Designing an antibody Fv against the minor capsid protein

Target, the minor capsid protein: MTAINLAGGPQEFAEFKFGKRHRKLYFNDELNMKLADTRLSVGKHLHALDDQKKMTELDDKPVKEQRQFLNKLYKDLRGELSIFFDDQFGEGAGDDLYRLTNKSTERMAAAFFMVVKEYDELREQRDSYIDTYYKSRKATKKK

Starting Fv, with each chain numbered sequentially: VH: EVTLKESGPALVKPTQTLTLTCTFSGFSKDDHFLELGWIRQPPGKALEWLANIVSNLIKFYNPSLKNRLTISKDTSKNQVVLTMTNMDPVDTATYYCARVKLNVFDVWGQGTMVTVSS VL: DIQMTQSPSSLSASVGDRVTITCLASEDINKRLAWYQQKPGKAPKLLIYAASTLQSGVPSRFSGSGSGTDYTLTISSLQPEDFATYYCQQTLTNSLTFGGGTKVEIK

Folding the sequences together gives this model.
Amino acid sequence: MTAINLAGGPQEFAEFKFGKRHRKLYFNDELNMKLADTRLSVGKHLHALDDQKKMTELDDKPVKEQRQFLNKLYKDLRGELSIFFDDQFGEGAGDDLYRLTNKSTERMAAAFFMVVKEYDELREQRDSYIDTYYKSRKATKKK
Amino acid sequence: EVTLKESGPALVKPTQTLTLTCTFSGFSKDDHFLELGWIRQPPGKALEWLANIVSNLIKFYNPSLKNRLTISKDTSKNQVVLTMTNMDPVDTATYYCARVKLNVFDVWGQGTMVTVSS
Amino acid sequence: DIQMTQSPSSLSASVGDRVTITCLASEDINKRLAWYQQKPGKAPKLLIYAASTLQSGVPSRFSGSGSGTDYTLTISSLQPEDFATYYCQQTLTNSLTFGGGTKVEIK
């Protein structure tokens, strides 16, 4: 009788590069939690700029206050992104990415979104099984 | 239940700027990474991708049209807005808004026909 | 940009026929490919993503296959509701491109 290898199967990873940095990021519990945390904090900063009602309210404030708000928002966003990239691509990776994108926090955020997309694709393949399982157990979808 | 609805003018004169609005609903308010895109289709011709937006900080444009396109998002109105400058009769098409998931368009609006003529 | 070449541009077939549509990418797209169906006067509908994964609610007679640069959509037994135009689309890059379309008509 042959034992079943419970640790069998390929490791899921994606390979990313920028500048001279190259990394395989393995999609495991640790990366999942790091992505979730970073995704939440980055998303919060993005939402602040996408709510035009709140941005219009900012327009009514003195120019100095407007500049301070936007500077802090961009600094905080860049900080969260740098923490993620340094952790996953090595010390100084966030700063390198910022320089390589001509000091663009927006392009750093886009780079993070590319990592999120790749992670979500691999989870979609797994989560399709889970969704099918719940549907087969007569879990009724509302609406 | 995700819905998307395009709105804008049916007729635009050459050289004018087209403004199209996509109103979206049925999405979680906590999904700050909701991605939407615009695709057009000239009568009897193939689909052409125009632009995608995740956030006002994260946008992607068709390189051949990037000088003419601007895309923006307003979550307070559940809207994405596309502008396209210097319209020409060759830009006559049906314009679609769609949800983007992993660079795939999985939910489409019904489309809005825009005719460019004198 | 990655160019997507579809063939044939049109075909005629009968109900019950096996239909094969091909999509050729100008470079390796690593199965990052979607297929859409469009009926006259309607928006496109997603059929397949990731080259071979069927979207929810799509009949099992539709299948996708391929790797590298060469991809195929197959309809195993054509039904009356399948007469439509089909488009492929690469999803690898953030500069998205579609194939030229394949119109499937009744013979």
């Amino acid at each position: 009788m042959t034992a079943i290898n419970l640790a069998g199967g390929p490791q899921e990873f994606a390979e990313f590069k920028f500048g001279k940095r190259h990394r395989k990021l393995y999609f495991n519990d640790e990366l999942n939690m790091k992505l979730a945390d970073t995704r939440l904090s980055v998303g919060k900063h993005l939402h602040a700029l996408d709510d035009q009602k709140k941005m219009t309210e900012l327009d009514d404030k003195p120019v100095k206050e407007q500049r301070q708000f936007l500077n802090k928002l961009y600094k905080d966003l860049r900080g969260e992104l740098s923490i993620f990239f340094d952790d996953q691509f090595g010390e100084g990776a966030g700063d390198d990415l910022y320089r390589l994108t001509n000091k663009s926090t927006e392009r750093m955020a886009a780079a993070f979104f590319m990592v999120v997309k790749e992670y979500d694709e691999l989870r979609e393949q797994r989560d399709s099984y889970i969704d099918t399982y719940y549907k087969s157990r007569k879990a009724t979808k509302k609406k | 239940e995700v819905t998307l609805k395009e709105s804008g003018p049916a007729l635009v004169k050459p050289t004018q700027t087209l403004t199209l609005t996509c109103t979206f609903s049925g999405f979680s308010k906590d999904d700050h990474f909701l991605e939407l895109g615009w695709i057009r289709q000239p009568p009897g011709k193939a689909l052409e991708w125009l632009a995608n937006i995740v956030s006002n900080l994260i946008k992607f444009y068709n390189p051949s049209l990037k000088n003419r396109l601007t895309i923006s998002k307003d979550t307070s109105k559940n809207q994405v807005v596309l502008t396209m400058t210097n319209m020409d009769p060759v830009d006559t098409a049906t314009y679609y808004c769609a949800r983007v998931k992993l660079n795939v368009f999985d939910v489409w609006g019904q489309g809005t026909m825009v005719t460019v003529s004198s | 940009d990655i160019q997507m070449t579809q063939s044939p541009s049109s075909l005629s077939a009968s109900v019950g026929d096996r239909v094969t549509i091909t999509c050729l990418a100008s470079e390796d797209i690593n199965k990052r490919l979607a297929w859409y169906q469009q009926k006259p006067g309607k928006a496109p509908k997603l059929l397949i993503y990731a080259a071979s994964t069927l979207q929810s609610g799509v009949p099992s007679r539709f299948s996708g296959s391929g790797s590298g640069t060469d991809y195929t959509l197959t309809i195993s037994s054509l039904q009356p509701e399948d007469f439509a135009t089909y488009y492929c689309q690469q999803t690898l890059t953030n500069s998205l491109t579609f194939g030229g379309g394949t119109k499937v008509e009744i013979k």

All structures here are computer models, and all effects on binding are predicted from them, not measured.

1. Problem: What does heavy-chain E35V/K101D do to the starting design? Solution: Computed binding goes down sharply, so the start remains the incumbent. Heavy-chain E35 lies against target F113 and forms a salt bridge with target K117, while heavy-chain K101 has no stable partner. Valine cannot supply that bridge, a plausible cost, but the mutant cannot be reliably positioned and either mutation could be responsible.

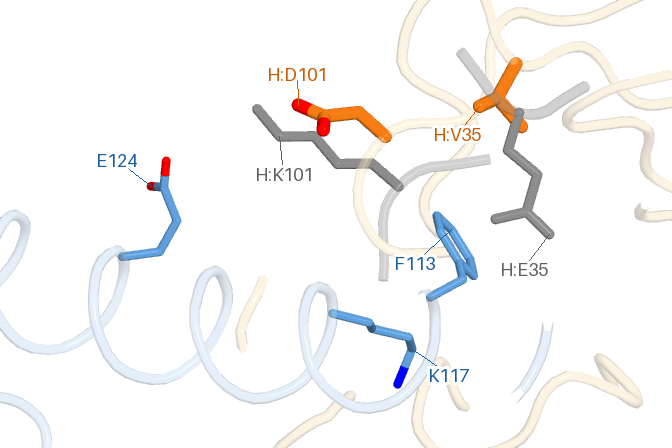
Heavy-chain E35V/K101D, with old side chains in gray, new ones in orange, and target F113, K117 and E124 in blue. Throughout, dashed lines are the polar contacts of just the one model drawn; the text follows the consensus of the predictions, so the two can differ.

2. Problem: How does heavy-chain L34A, in CDR-H1, fare? Solution: The design scores about level with the incumbent and is set aside. Neither leucine nor alanine steadily engages the target. Elsewhere, heavy-chain N56 trades a hydrogen bond to the target L49 backbone for packing against target D50.

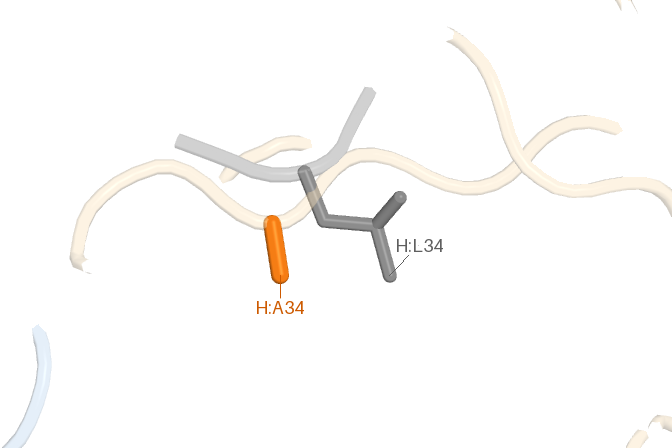
Heavy-chain L34A, with no target residue near enough to draw.

3. Problem: What follows from light-chain K31N, in CDR-L1? Solution: Computed binding is essentially unchanged, and the incumbent stays. Neither residue makes a lasting target contact, which probably explains why the positive charge is dispensable.

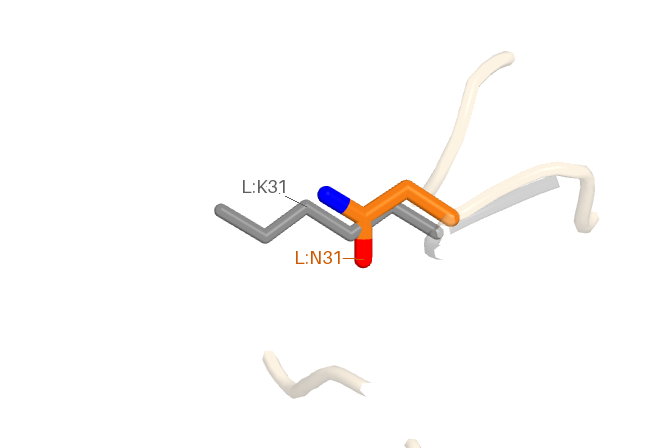
Light-chain K31N, with no target residue within drawing range.

4. Problem: Does the light-chain framework mutation Y49H alter predicted binding? Solution: Hardly, and it is not kept. Tyrosine only grazes target E124, whereas histidine hydrogen-bonds to it, and heavy-chain S76 comes to rest against target K53. The contacts do not explain why these gains bring no benefit.

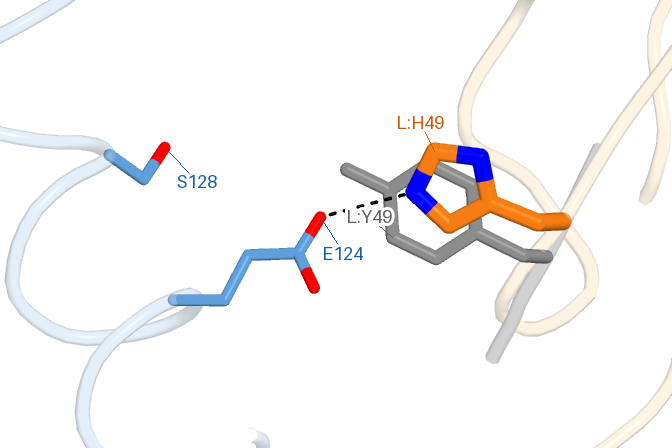
Light-chain Y49H beside target E124 and S128.

5. Problem: How does heavy-chain H32Y, in CDR-H1, compare with the incumbent? Solution: The modelled interface improves, and this design becomes the incumbent. Histidine covers target G43 and H47, and tyrosine extends that coverage to L40 and K44 of the same target helix. Glycine leaves room on a helix surface, and the larger ring probably fills it better. Heavy-chain N56 also swaps its bond to the target L49 backbone for packing against target D50.

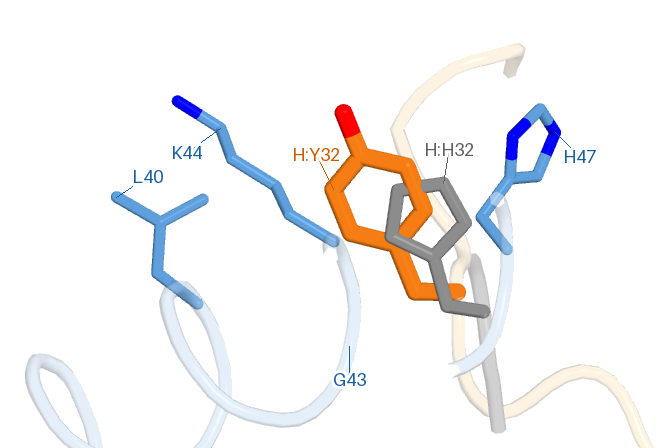
Heavy-chain H32Y with target L40, G43, K44 and H47.

6. Problem: What happens when heavy-chain Y32Q puts glutamine at that position? Solution: The design scores below the incumbent, so tyrosine stays. Glutamine retains contact with target G43 but gives up target L40, K44 and H47. A narrow, flexible amide seems a poor substitute for a broad ring against this helix.

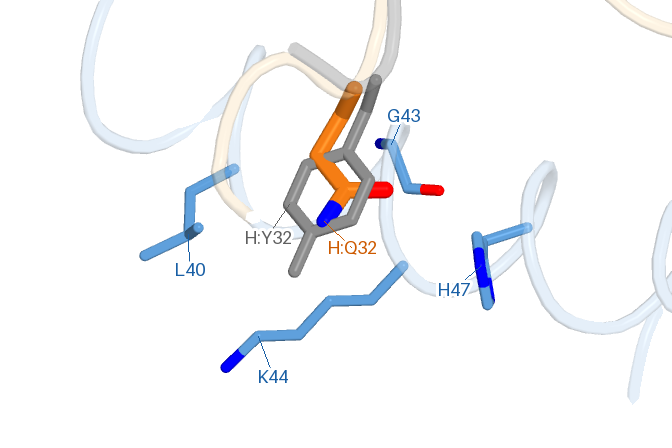
Heavy-chain Y32Q with target L40, G43, K44 and H47.

7. Problem: What is the effect of heavy-chain F33N together with light-chain R32H? Solution: The modelled interface deteriorates severely, and both are dropped. Heavy-chain F33 nestles among target R39, G43, L46, F112 and F113, of which asparagine reaches only F113. Light-chain H32 hydrogen-bonds to target E121 but lacks arginine's salt bridge to target E118. Heavy-chain F60 also loses target F113, and light-chain N94 its bond to target K117. Lost aromatic packing is a likely cause, though neither mutation is tested alone.

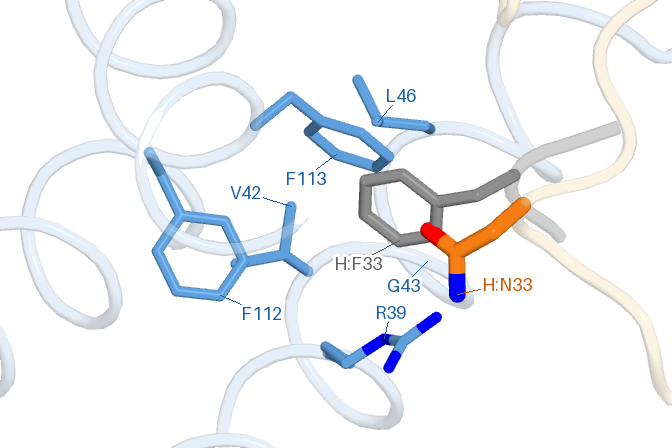
Heavy-chain F33N among target R39, V42, G43, L46, F112 and F113.

8. Problem: Where does heavy-chain E35D with light-chain T53D land? Solution: It scores far below the incumbent, which stands. Aspartate keeps the charge of heavy-chain E35 but may be too short to reach target K117 and F113. Light-chain T53, in CDR-L2, merely brushes target S128, and a new charge there could also hurt. The model finds no dependable binding arrangement, so both explanations are tentative.

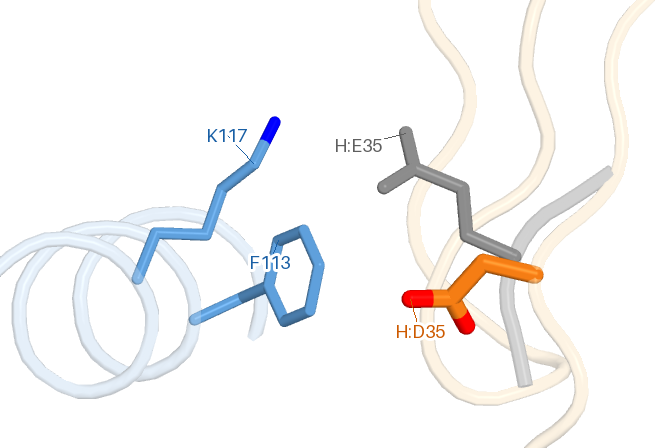
Heavy-chain E35D, overlaid on the earlier design's pose, near target F113 and K117.

9. Problem: How does the model judge heavy-chain L57Y/L102D? Solution: By the model, the design is much less likely to bind, and it is discarded. Heavy-chain L57, in CDR-H2, sits against target L46, L49, Y74 and E106, while heavy-chain L102, in CDR-H3, meets target D120 and E121. Tyrosine might crowd the first site, and aspartate might repel the acids at the second, but the mutant's placement is too uncertain to tell.

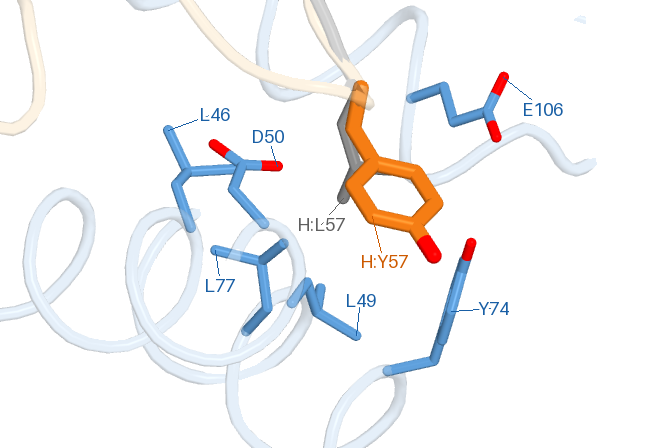
Heavy-chain L57Y, overlaid on the earlier design's pose, near target L46, L49, Y74 and E106.

10. Problem: What comes of heavy-chain V104T with light-chain T91R? Solution: Computed binding goes up, and both enter the incumbent. Heavy-chain position 104 has no steady target contact before or after. Light-chain position 91, in CDR-L3, goes from no steady contact to placing a positive charge near target K117, normally unfavorable. Hydrogen bonds appear from the light-chain T93 backbone to target K117 and from heavy-chain N56 to the target L49 backbone. Meanwhile, heavy-chain S55 loses its bond to target D50, and light-chain R32 its packing against target E121. These mixed changes do not clearly explain the gain or assign it to either mutation.

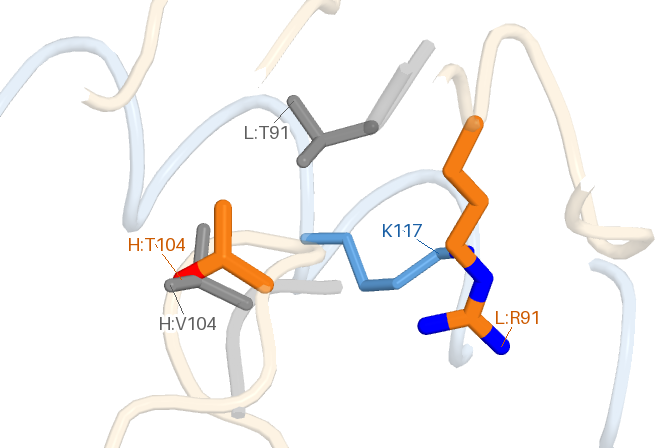
Light-chain T91R and heavy-chain V104T, shown with target K117.

11. Problem: What does heavy-chain L57S do? Solution: The modelled interface deteriorates, so leucine is retained. Serine still meets target E106 and adds a hydrogen bond to target K53, but leaves target L46, L49 and Y74. Neighboring heavy-chain S55 and N56 lose their holds on target L46 and L49, respectively. Heavy-chain D74 gains a salt bridge to target K54 and escapes the like charge of target D51, yet these polar gains apparently cannot replace the hydrophobic packing.

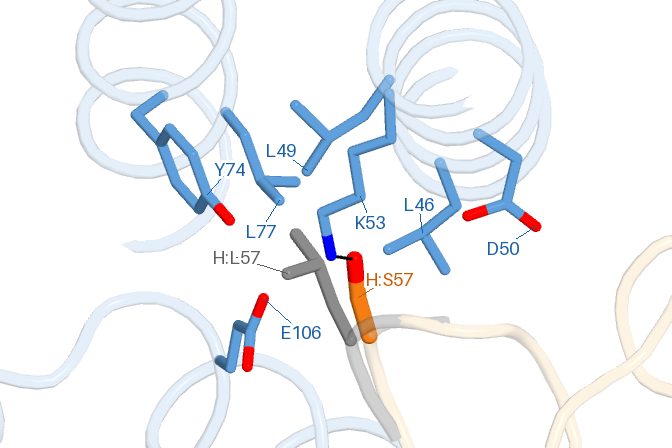
Heavy-chain L57S with target L46, L49, K53, Y74 and E106.

12. Problem: How does heavy-chain L102H score? Solution: It roughly ties with the incumbent and is not adopted. Leucine rests against target D120 and E124, whereas histidine meets target E121 and E124 and hydrogen-bonds to E121. Heavy-chain I58 gains target L46, but heavy-chain Y32 loses target L40 and light-chain N94 its bond to target K117. The gains and losses may cancel.

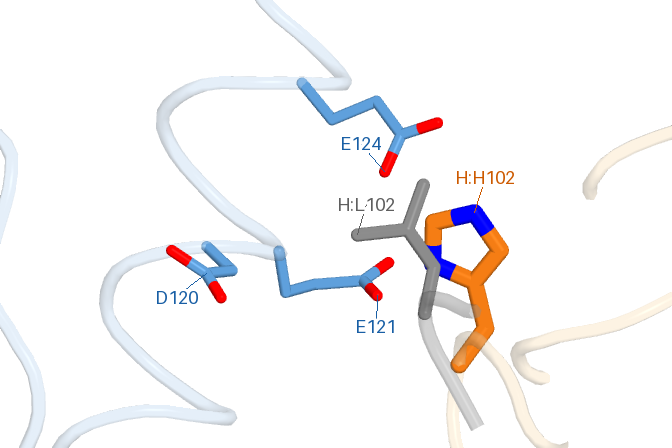
Heavy-chain L102H beside target D120, E121 and E124.

13. Problem: What is the result of heavy-chain S28Y/L102G? Solution: The design scores above the incumbent and replaces it. Heavy-chain position 28 has no stable partner either way, and glycine only skims target K117, D120 and E121, giving up leucine's packing. Its neighbors engage instead: heavy-chain K101 forms a salt bridge with target E124, and heavy-chain N103 hydrogen-bonds to target E118 and, through its backbone, target E121. Light-chain N94 loses its bond to target K117. Glycine may let CDR-H3 settle against this acidic helix, although a contribution from the tyrosine cannot be excluded.

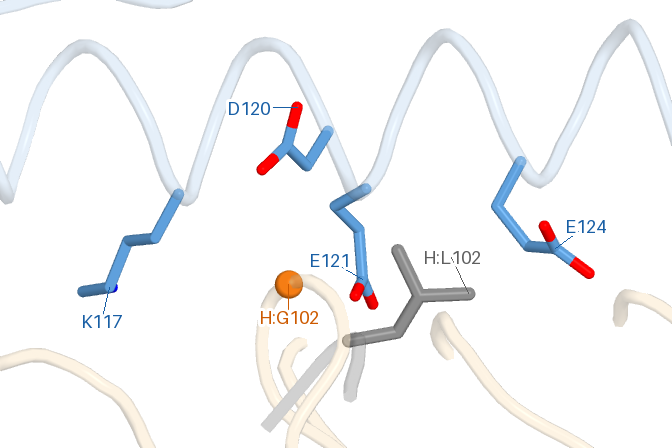
Heavy-chain L102G beside target K117, D120, E121 and E124.

14. Problem: What changes with heavy-chain N56Q, in CDR-H2? Solution: Computed binding holds about steady, and the incumbent remains. Glutamine keeps the backbone hydrogen bond to target D50, but replaces asparagine's side-chain bonds to target L49 and D50 with packing against them. The exchange appears roughly even.

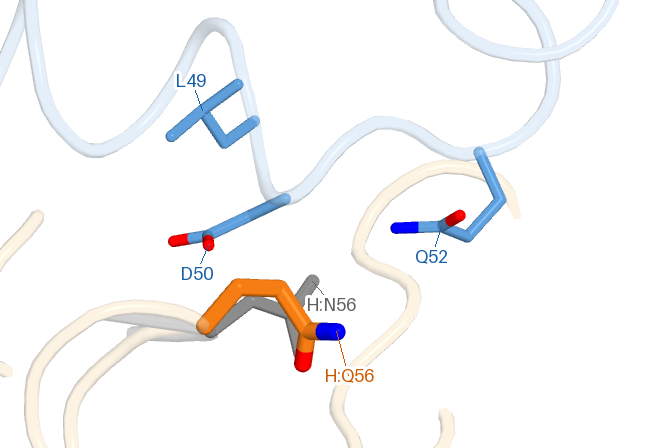
Heavy-chain N56Q with target L49, D50 and Q52.

15. Problem: How does heavy-chain L57G fare? Solution: Computed binding falls steeply, and the mutation is rejected. Glycine has no side chain to replace leucine against target L46, L49 and E106, and the model cannot place the mutant with confidence. As with serine, lost hydrophobic contact is the likely cost, perhaps compounded by a looser loop.

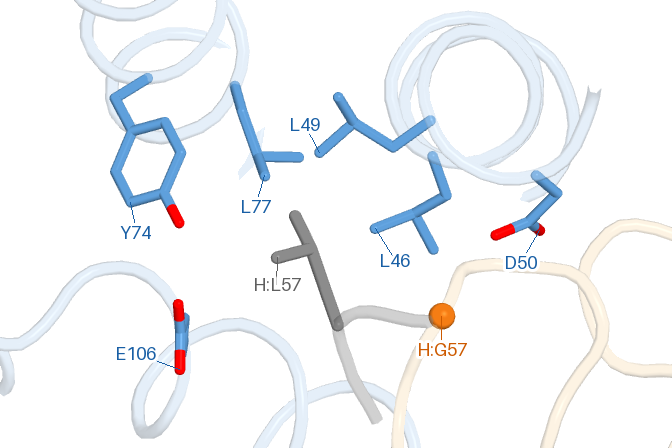
Heavy-chain L57G, overlaid on the earlier design's pose, near target L46, L49, Y74 and E106.

16. Problem: What does heavy-chain Y32F/L57G give? Solution: The design scores far below the incumbent, and neither mutation is kept. No trustworthy arrangement emerges to show whether phenylalanine preserves tyrosine's contacts with target L40, G43, K44 and H47. Heavy-chain L57G, which removes the packing against target L46, L49 and E106, causes a large drop alone, so little can be inferred about the tyrosine hydroxyl.

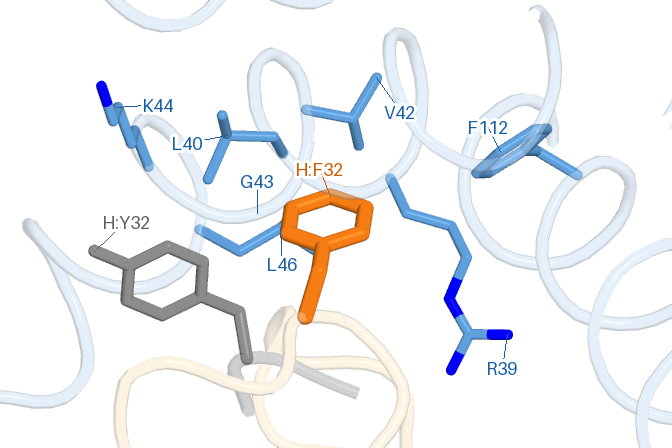
Heavy-chain Y32F, overlaid on the earlier design's pose, near target R39, L40, G43 and K44.

The best overall is design 13, which scores far above the start and has a confidently modelled interface. It carries heavy-chain S28Y/H32Y/L102G/V104T and light-chain T91R.

Final sequence: VH: EVTLKESGPALVKPTQTLTLTCTFSGFYKDDYFLELGWIRQPPGKALEWLANIVSNLIKFYNPSLKNRLTISKDTSKNQVVLTMTNMDPVDTATYYCARVKGNTFDVWGQGTMVTVSS VL: DIQMTQSPSSLSASVGDRVTITCLASEDINKRLAWYQQKPGKAPKLLIYAASTLQSGVPSRFSGSGSGTDYTLTISSLQPEDFATYYCQQRLTNSLTFGGGTKVEIK

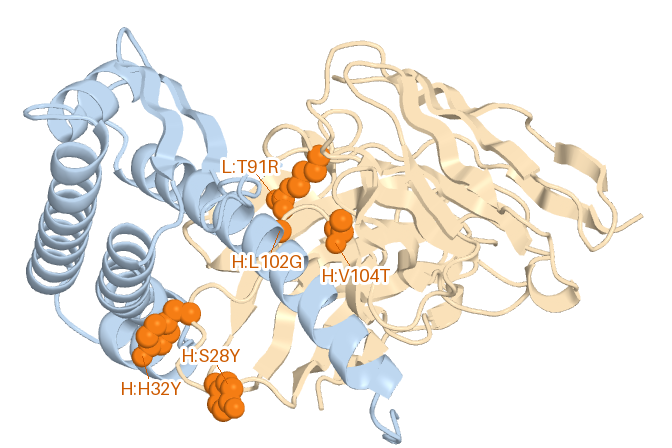
The whole final complex, with the target in pale blue, the binder in pale orange, and side chains that differ from the start as orange spheres.

Against this target, the predictions favor aromatic and hydrophobic packing from the heavy chain. Heavy-chain position 32 prefers tyrosine to histidine or glutamine, laying its ring across target G43 and its helical neighbors. Heavy-chain F33 reaches between the target helices bearing L46 and F113, and heavy-chain V54, I58 and F60 also gather around target F113. Heavy-chain position 57 favors leucine against target L46 and L49.

Around that core, the favored design is polar. Heavy-chain N56 and T75 hydrogen-bond to target D50. Heavy-chain K101 and N103, flanking a glycine, join light-chain R32 in engaging the acidic stretch of target E118, E121 and E124. Heavy-chain E35 seems worth keeping, although its replacements come only in pairs and its salt bridge is absent from the final model. Heavy-chain S28Y/L102G is likewise supported only as a pair, as is heavy-chain V104T with light-chain T91R.

The predictions argue most directly against shrinking heavy-chain L57 or exchanging the ring of heavy-chain Y32 for an amide. Less certainly, they discourage removing the ring of heavy-chain F33 or placing aspartate at heavy-chain 101 or 102, opposite the target's acids. An added hydrogen bond does not by itself ensure better computed binding, especially when it costs hydrophobic packing.